# Side-chain fit at the interface of a minibinder and dTDP-4-dehydrorhamnose 3,5-epimerase

This site on dTDP-4-dehydrorhamnose 3,5-epimerase from Hyphomicrobiales poses a problem of mixed chemistry. Nonpolar side chains, V105 on a strand and L127, P161 and L162 in loops, lie among polar and charged ones such as E83, Q85, R112 and Q159. A binder has to cover the former without leaving the latter buried and unpaired.

Target sequence: MARFCTTDTGFDRLIQVSHPALSDRRGSLTRLFCKEELRELGFDSDIAQINLTHTAKAGTFRGFHYQVPPHSEIKMITCIRGEVQDIVIDLRAGSATYLKHFSTVLSAENERSLIVPKGFAHGFQSLCDDCEMLYFHSAMHEPSSEAGVNYKDPRLSIQLPLEISCVSERDLSFALIDSNFRGISL

Starting minibinder: SAMFKTIGNAEAIIKDYAKEKDYSGVRILYRVAKRLFERYLRKNGDDEDLKKFFSEFEKVYLEIIKQ

This is the structural model for those sequences.
């Protein structure tokens, strides 16, 4: 019985899934990861790390982050408490959707996740206090491979729903996309 | 003024979600914007221009979820 129902995003290999809890009088079970099903949906590598984040204030922005080859990664991103606007940017060289972005609300309520292939940058804005996000990563965190895209980059036309309440110095300091940047070759 | 921008941004984004038939995103973002608007009025008092602006946003939302 399939536990992950897919929605097309219009971006190659970028998959939105829903995974409703199964409930009875004792409570509920949510399957957050299934190796067999998710391999078929593009998470076709072993999990290297699982991270849980807590974001305290509504309006907090984090992004847009990725790791460069050879440390690029597949991510599966789930909101287990609260709600966020999740945003991914296609940086793949030669992609039909190069420099376009996809936005979706991830929340505990809508039981929705995003499976993000290699070559995307990821970020989010929290829409309420005390959001918790669960990340499944196909690669180890590699500090020397960290990279980012500035959310104010005019090529992206990113529109955040809320005024930013909190953002790191690093996330404010990413360079604008260089005219010589041709995307990530995978 | 910041609240005017927040409502305007929320309206633009729910229209985008509606084009993709993402009514979950529409409902959640509307509730977020409404909660912030109501909190703003409690803290800063009545603002008739802002109330009118929110009312127009609410009409957009209601038309979207009719479907």
């Amino acid at each position: 019985m399939a536990r992950f129902c897919t929605t097309d995003t219009g971006f190659d290999r970028l998959i939105q899934v829903s995974h409703p809890a199964l409930s009875d009088r004792r409570g509920s079970l949510t399957r957050l990861f299934c190796k067999e099903e998710l391999r078929e949906l593009g998470f076709d590598s072993d999990i290297a790390q699982i991270n849980l984040t807590h974001t305290a204030k509504a309006g907090t922005f984090r992004g847009f982050h990725y790791q460069v080859p050879p440390h690029s990664e597949i991510k599966m991103i789930t909101c287990i408490r609260g709600e966020v606007q999740d945003i991914v940017i296609d940086l793949r060289a030669g992609s039909a959707t190069y420099l376009k972005h996809f936005s979706t609300v991830l929340s505990a309520e809508n039981e929705r996740s995003l499976i993000v292939p290699k070559g995307f940058a990821h970020g989010f804005q929290s829409l309420c206090d005390d959001c918790e996000m669960l990340y499944f990563h196909s690669a180890m965190h590699e500090p020397s491979s960290e990279a980012g895209v500035n959310y104010k980059d005019p090529r992206l036309s990113i529109q955040l729903p809320l005024e930013i309440s909190c953002v790191s110095e690093r996330d404010l300091s990413f360079a604008l996309i260089d005219s010589n940047f041709r995307g990530i070759s995978l | 003024s910041a609240m005017f921008k927040t409502i305007g941004n929320a309206e633009a984004i729910i229209k985008d979600y509606a084009k993709e038939k993402d009514y979950s995103g529409v409902r959640i973002l509307y509730r977020v914007a409404k909660r912030l608007f109501e909190r703003y009025l409690r803290k800063n008092g009545d603002d008739e221009d802002l109330k009118k602006f929110f009312s127009e946003f609410e009409k957009v939302y209601l038309e979207i979820i009719k479907q």

The binder met the site mainly through its first two helices. It had 67 residues, so all higher residue numbers below belong to the target. Every structure, and the effect of every sequence change, was computed rather than measured. In each round a script made substitutions in the incumbent, the best design up to that point.

## Round 1: N9L, L29I and V32L

In helix 1, N9 hydrogen-bonded to the target's Q159 and the backbone of L160. In helix 2, L29 lay against L127 and P161, and V32 against E83 and L127. Replacing all three was predicted to impair binding, and the starting design stayed.

L9 only grazed its former partners, I29 exchanged L127 for V105, and L32 exchanged E83 for L162, which the binder's L36 no longer reached. Leucine's side chain cannot form hydrogen bonds, making N9L a plausible cause, although it was not tested alone.

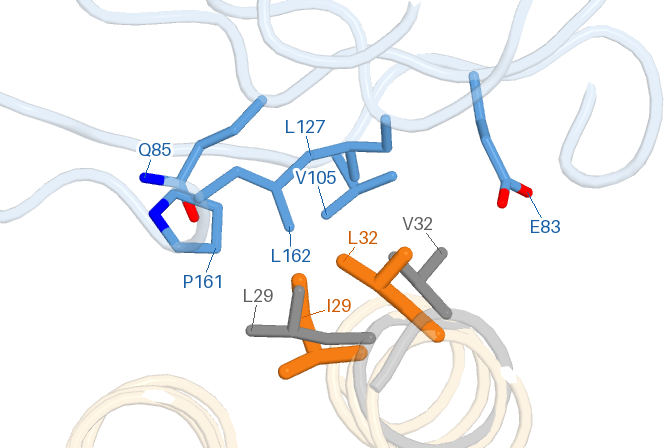
V32L and L29I near the target's E83, V105, L127, P161 and L162, with old side chains in gray, new ones in orange and target residues in blue. The close-ups each come from a single predicted structure, whose polar contacts are dashed; the discussion ignores those that don't recur across predictions.

## Round 2: A2R, A12L and Y17S

A2 and A12 in helix 1 had only brushed E163 and Q159, respectively. Y17 hydrogen-bonded to Q85 and rested on the strand residues S103, T104 and V105. The variant scored far below the incumbent.

R2 gained a salt bridge to E163 and L12 remained marginal, while S17 made no lasting contact. The new ion pair probably could not compensate for losing an aromatic ring that covered the strand and carried a hydroxyl to its polar neighbor.

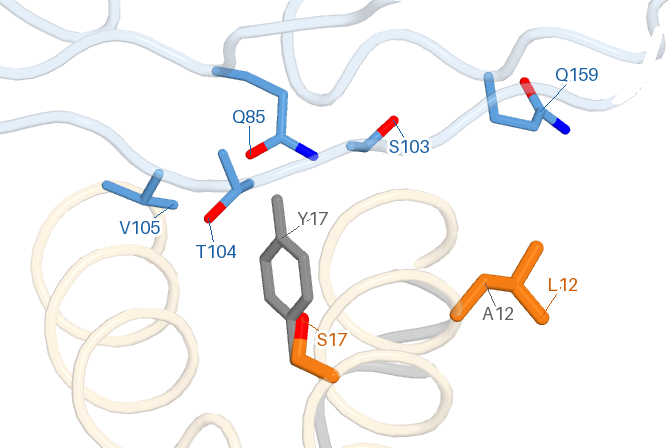
Y17S and A12L with the target's Q85, S103, T104, V105 and Q159.

## Round 3: I13L and I28W

I13 in helix 1 sat against Q159 and P161, and I28 in helix 2 against E83, V105 and N110. These substitutions were expected to reduce affinity sharply.

The model could not place the variant reliably, so its contacts were unknown. Tryptophan may have been too large for the space over the target's strands, though altered branching at position 13 could also have contributed.

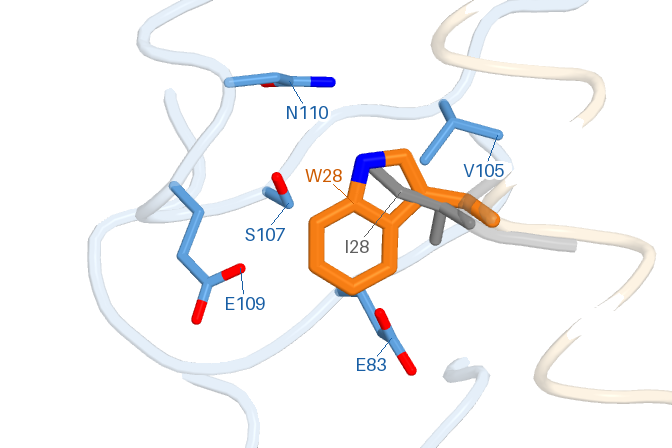
I28W beside the target's E83, V105, S107, E109 and N110.

## Round 4: M3Q and L29I

M3, near the start of helix 1, had no persistent partner, while L29 touched L127 and P161. The pair was predicted to be beneficial and became the incumbent.

Q3 also stayed clear of the target. I29 spanned V105 and P161, the binder's V32 shifted from E83 to L162, and its R31 gained a salt bridge to E83. Better nonpolar packing from the β-branched isoleucine was the likelier explanation, though Q3 could not be excluded. The result suggested that round 1 had suffered from N9L or V32L.

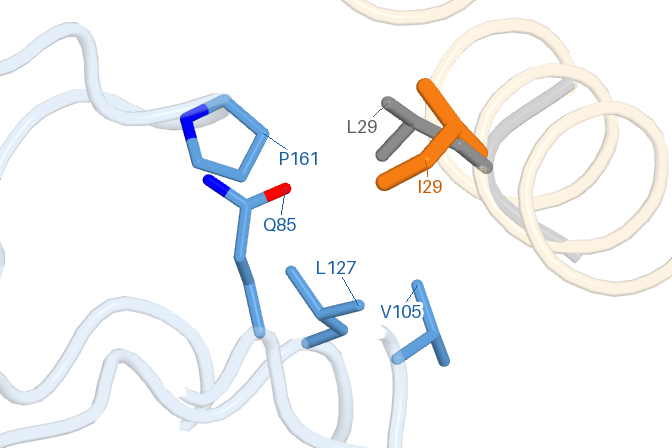
L29I among the target's Q85, V105, L127 and P161.

## Round 5: G25F and I28S

G25 in helix 2 just reached V105, and I28 lay on E83 and V105. With both replaced, the design was predicted to be strongly impaired in binding.

No dependable binding geometry emerged. Glycine lets a helix approach a surface closely, and a phenyl ring may have prevented this. Serine would also have offered less nonpolar surface at position 28.

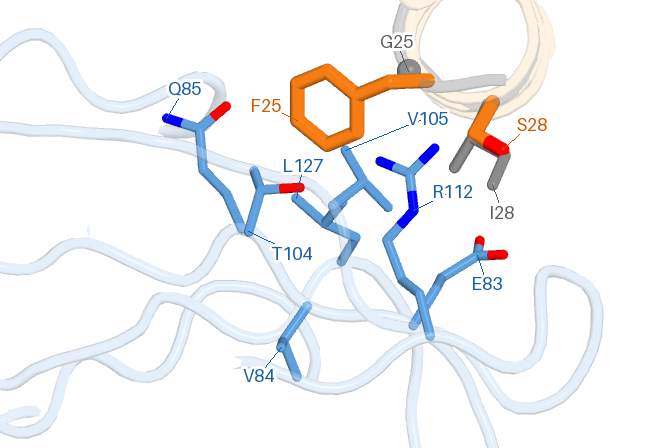
I28S and G25F overlaid on the earlier design's pose, near the target's E83, Q85, V105, R112 and L127.

## Round 6: Y17M, S24T and V32W

Y17 engaged Q85 and the S103–V105 strand, S24 in helix 2 hydrogen-bonded to N110, and V32 touched L127 and L162. The combination was predicted to be highly deleterious.

Its placement on the target was uncertain. Methionine lacks tyrosine's ring and hydroxyl, and tryptophan may have crowded the two target leucines. Either could have outweighed the conservative S24T.

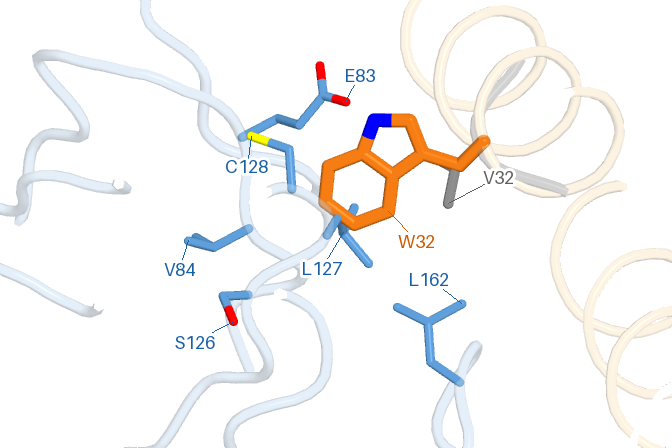
V32W superposed on the earlier design's pose, with the target's E83, L127, C128 and L162.

## Round 7: I28T and V32A

On successive turns of helix 2, I28 contacted E83 and V105, and V32 contacted L127 and L162. Shrinking both was expected to enhance affinity, and the two substitutions were carried forward.

T28 and A32 kept the same partners. Elsewhere on the binder, I29 added L127, T6 reached L162 and Q3 hydrogen-bonded to E163. Smaller side chains may have let both helices settle more closely. Threonine also preserves isoleucine's β-branch while offering a more polar neighbor to E83.

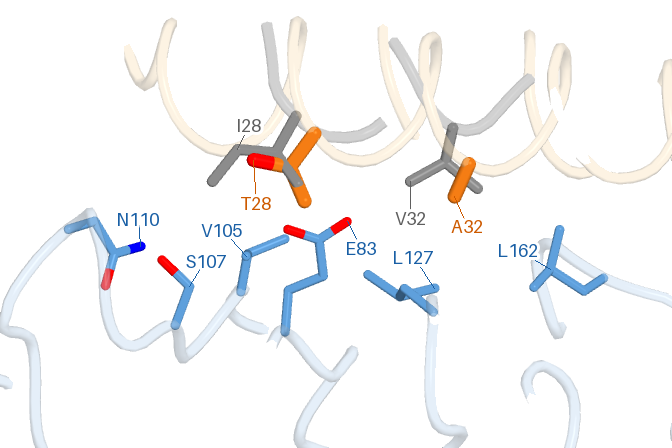
I28T and V32A facing the target's E83, V105, L127 and L162.

## Round 8: A10L, Y17E and R39L

A10 in helix 1 lightly touched P161. Y17 lay along the strand, hydrogen-bonding to Q85 and the T104 backbone, and R39 in helix 2 formed a salt bridge with D129. These changes were expected to hurt severely.

The prediction did not settle on a pose. Glutamate would have put a charge where the ring covered V105, although added bulk at position 10 and the loss of arginine may also have mattered.

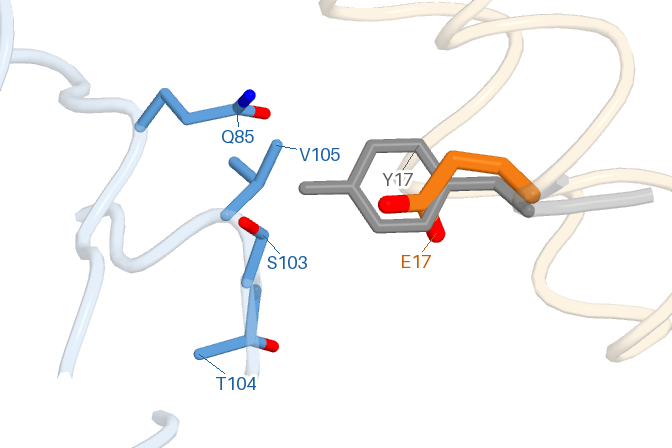
Y17E laid onto the earlier design's pose, beside the target's Q85, S103, T104 and V105.

## Round 9: I13F and R39M

I13 rested on P161, and R39 paired with D129. The resulting design scored below the incumbent.

F13 spread across Q85, Q159, L160 and P161, but the binder's N9 lost Q159 and its Q3 lost the hydrogen bond to E163. M39 found no stable partner. The larger ring may have displaced helix 1, gaining contacts at its neighbors' expense, and the missing salt bridge may have added to the cost.

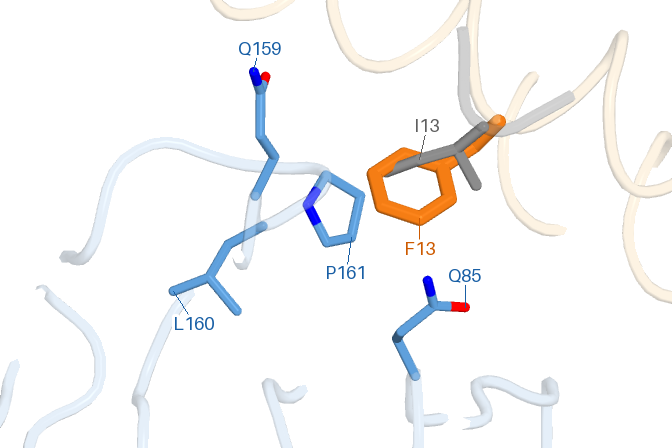
I13F with the target's Q85, Q159, L160 and P161.

## Round 10: Y17T, T28W and R31Y

Y17 held Q85 and the adjacent strand, T28 touched E83 and V105, and R31 in helix 2 now only skimmed E83 and E109. A large reduction in affinity was predicted for this set.

No trustworthy complex was obtained. The variant combined two features of earlier setbacks, loss of Y17 and tryptophan at position 28, so little could be learned about R31Y.

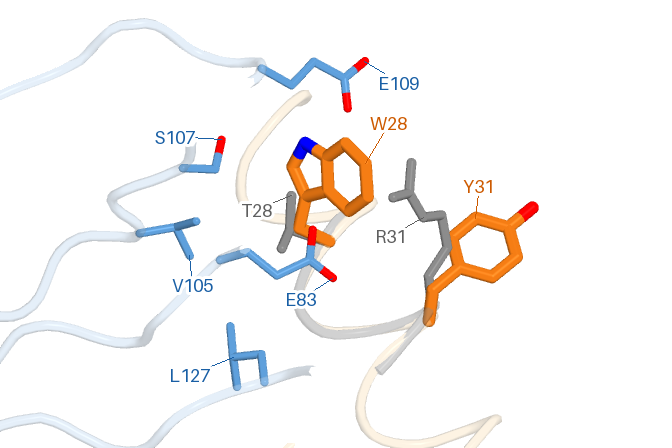
T28W and R31Y overlaid on the earlier design's pose, near the target's E83, V105, E109 and L127.

## Round 11: G25L and I29M

G25 grazed V105, while I29, one turn along, fitted among V105, L127 and P161. The double substitution scored far below the incumbent.

The binder's position was again poorly defined. As in round 5, a large side chain at position 25 may have held helix 2 off the strand. Flexible methionine may also have packed less well than isoleucine.

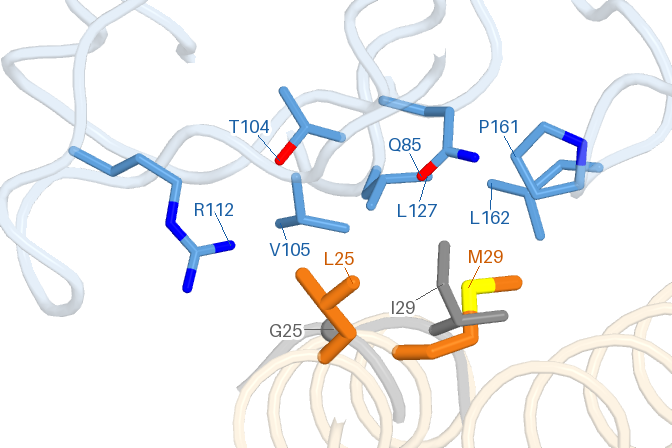
I29M and G25L with the target's Q85, V105, R112, L127 and P161.

## Round 12: T6A, A12N and G25S

T6 in helix 1 lay against L162, whereas A12 and G25 made only glancing contact with Q159 and V105, respectively. Together, the substitutions were predicted to improve binding, and all were retained.

A6 touched L162 and E163, and the binder's A2 and A10 closed onto E163 and P161. N12 hydrogen-bonded to Q159 as N9 gave up that bond. S25 met V105 and hydrogen-bonded to R112, although S24 lost its bond to N110. Serine apparently fitted where phenylalanine and leucine may not have, but the gain could not be assigned to one change.

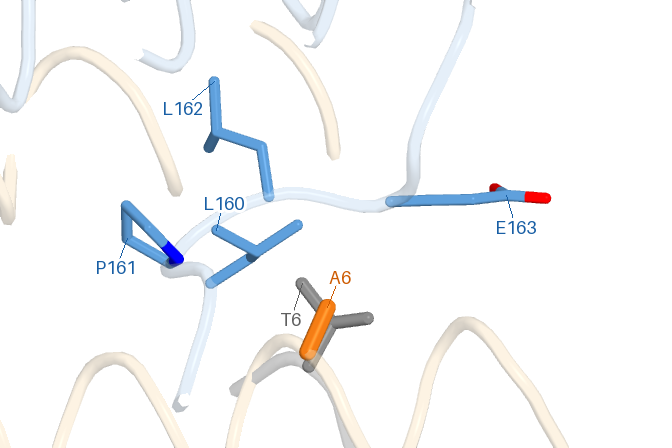
T6A beside the target's L160, P161, L162 and E163.

## Round 13: S1N, L50V and K52R

S1 at the binder's N terminus and L50 and K52 in helix 3 had no regular contact with the target. Their replacement was predicted to be neutral, leaving the incumbent in place.

The new residues also stayed off the interface, which probably explained the lack of effect.

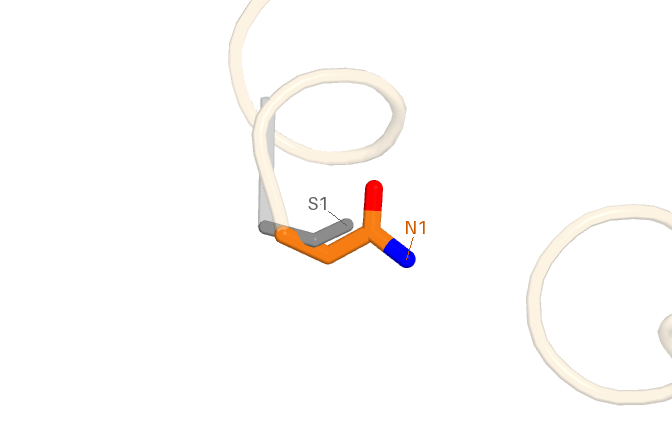
S1N, with no target residue close enough to be drawn.

## Round 14: S1N and A33Q

S1 lay away from the target, and A33 in helix 2 brushed L162. The variant scored about level with the incumbent and was not adopted.

N1 remained free, while Q33 lay on L162 and hydrogen-bonded to the P161 backbone. The loss of the binder's Q3 bond to E163 and A10 contact with P161 may have offset these gains.

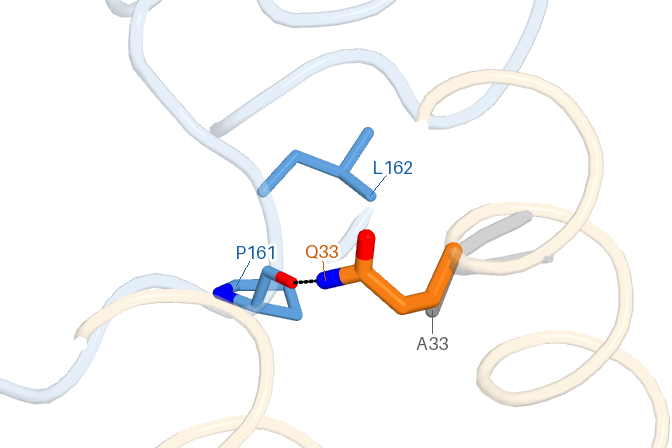
A33Q next to the target's P161 and L162.

## Round 15: K5Q and A33Q

K5 in helix 1 had no consistent target partner, and A33 lay at the fringe of L162. This pairing was expected neither to help nor to hurt.

Q5 made no lasting contact. Q33 repeated its interactions and A10 again lost P161, suggesting a trade between the two binder positions.

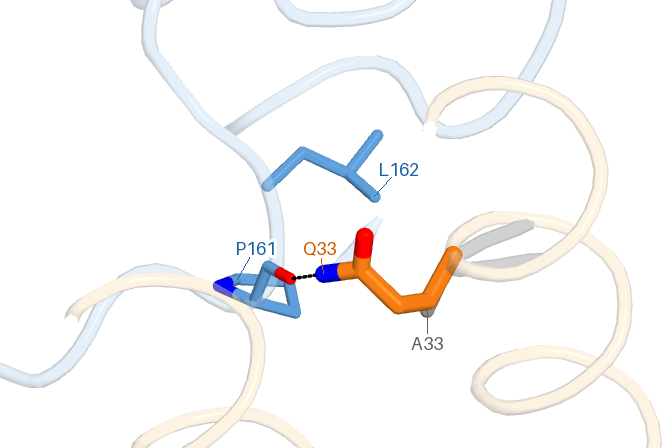
A33Q with the target's P161 and L162.

## Round 16: A33Q and K51I

A33, in slight contact with L162, was replaced alongside K51, which sat in helix 3 away from the interface. Predicted affinity was essentially unchanged.

I51 stayed remote, and Q33 once more gained P161 as A10 lost it. The salt bridge from R39 to D129 also disappeared without evident penalty, suggesting that it was of secondary importance.

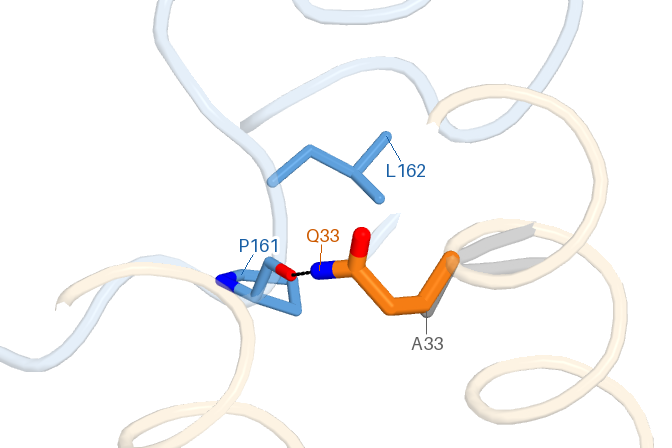
A33Q near the target's P161 and L162.

## Round 17: A32R and A33L

A32 nestled against L127 and L162, with A33 marginally touching L162. Enlarging both was predicted to be deleterious, and the incumbent stood.

R32 formed a salt bridge with E83 and touched L127 and C128, while L33 lay on L162. Helix 1 gained some contacts, but the binder's R35 lost both E83 and the L127 backbone, and Y17 lost its bond to the V105 backbone. R32 seemed to take over an existing ion pair while crowding a position better suited to alanine.

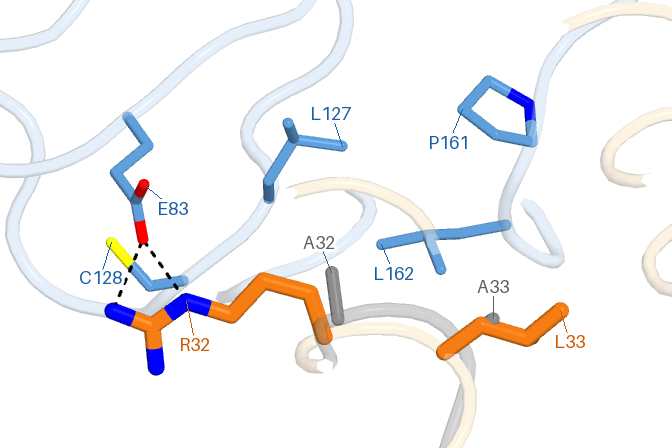
A32R and A33L among the target's E83, L127, C128, P161 and L162.

## What the target wants from a binder

The best design came from round 12 and carried M3Q, T6A, A12N, G25S, I28T, L29I and V32A. It scored far above the starting design, with a confidently predicted interface.

Final sequence: SAQFKAIGNAENIIKDYAKEKDYSSVRTIYRAAKRLFERYLRKNGDDEDLKKFFSEFEKVYLEIIKQ

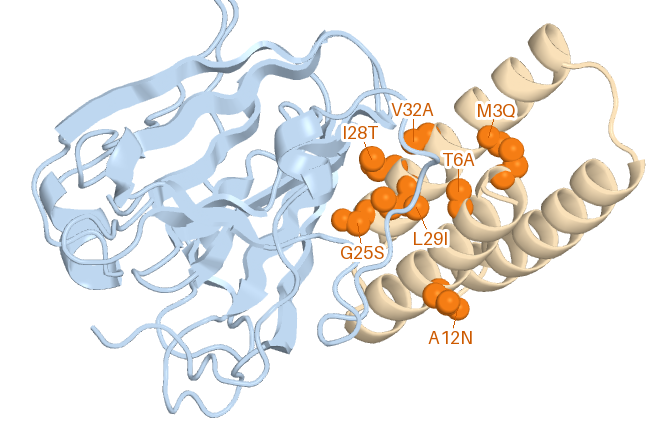
The final complex, with the target in pale blue, the binder in pale orange and side chains that differ from the start as orange spheres.

The predictions favored tyrosine at binder position 17, covering T104 and V105 and hydrogen-bonding to Q85 and the strand backbone. Every variant lacking it scored far lower, though each carried other changes. Isoleucine suited positions 13 and 29, on P161 and the patch it forms with V105 and L127, while L36 covered L162.

Around these residues, the predictions favored small side chains: alanine at 6 and 32 against L162, serine at 25 between V105 and R112, and threonine at 28 beside E83. Polar partners completed the modelled interface, with binder N9 and N12 addressing the L160 backbone and Q159, D22 pairing with R112, and R35 with E83. The bonds from Q3 to E163 and R39 to D129 appeared more dispensable, and the tested changes in helix 3 made little difference.

The predictions argued against removing Y17, placing bulky residues at 25, 28 or 32, and adding contacts that displace those of neighboring residues.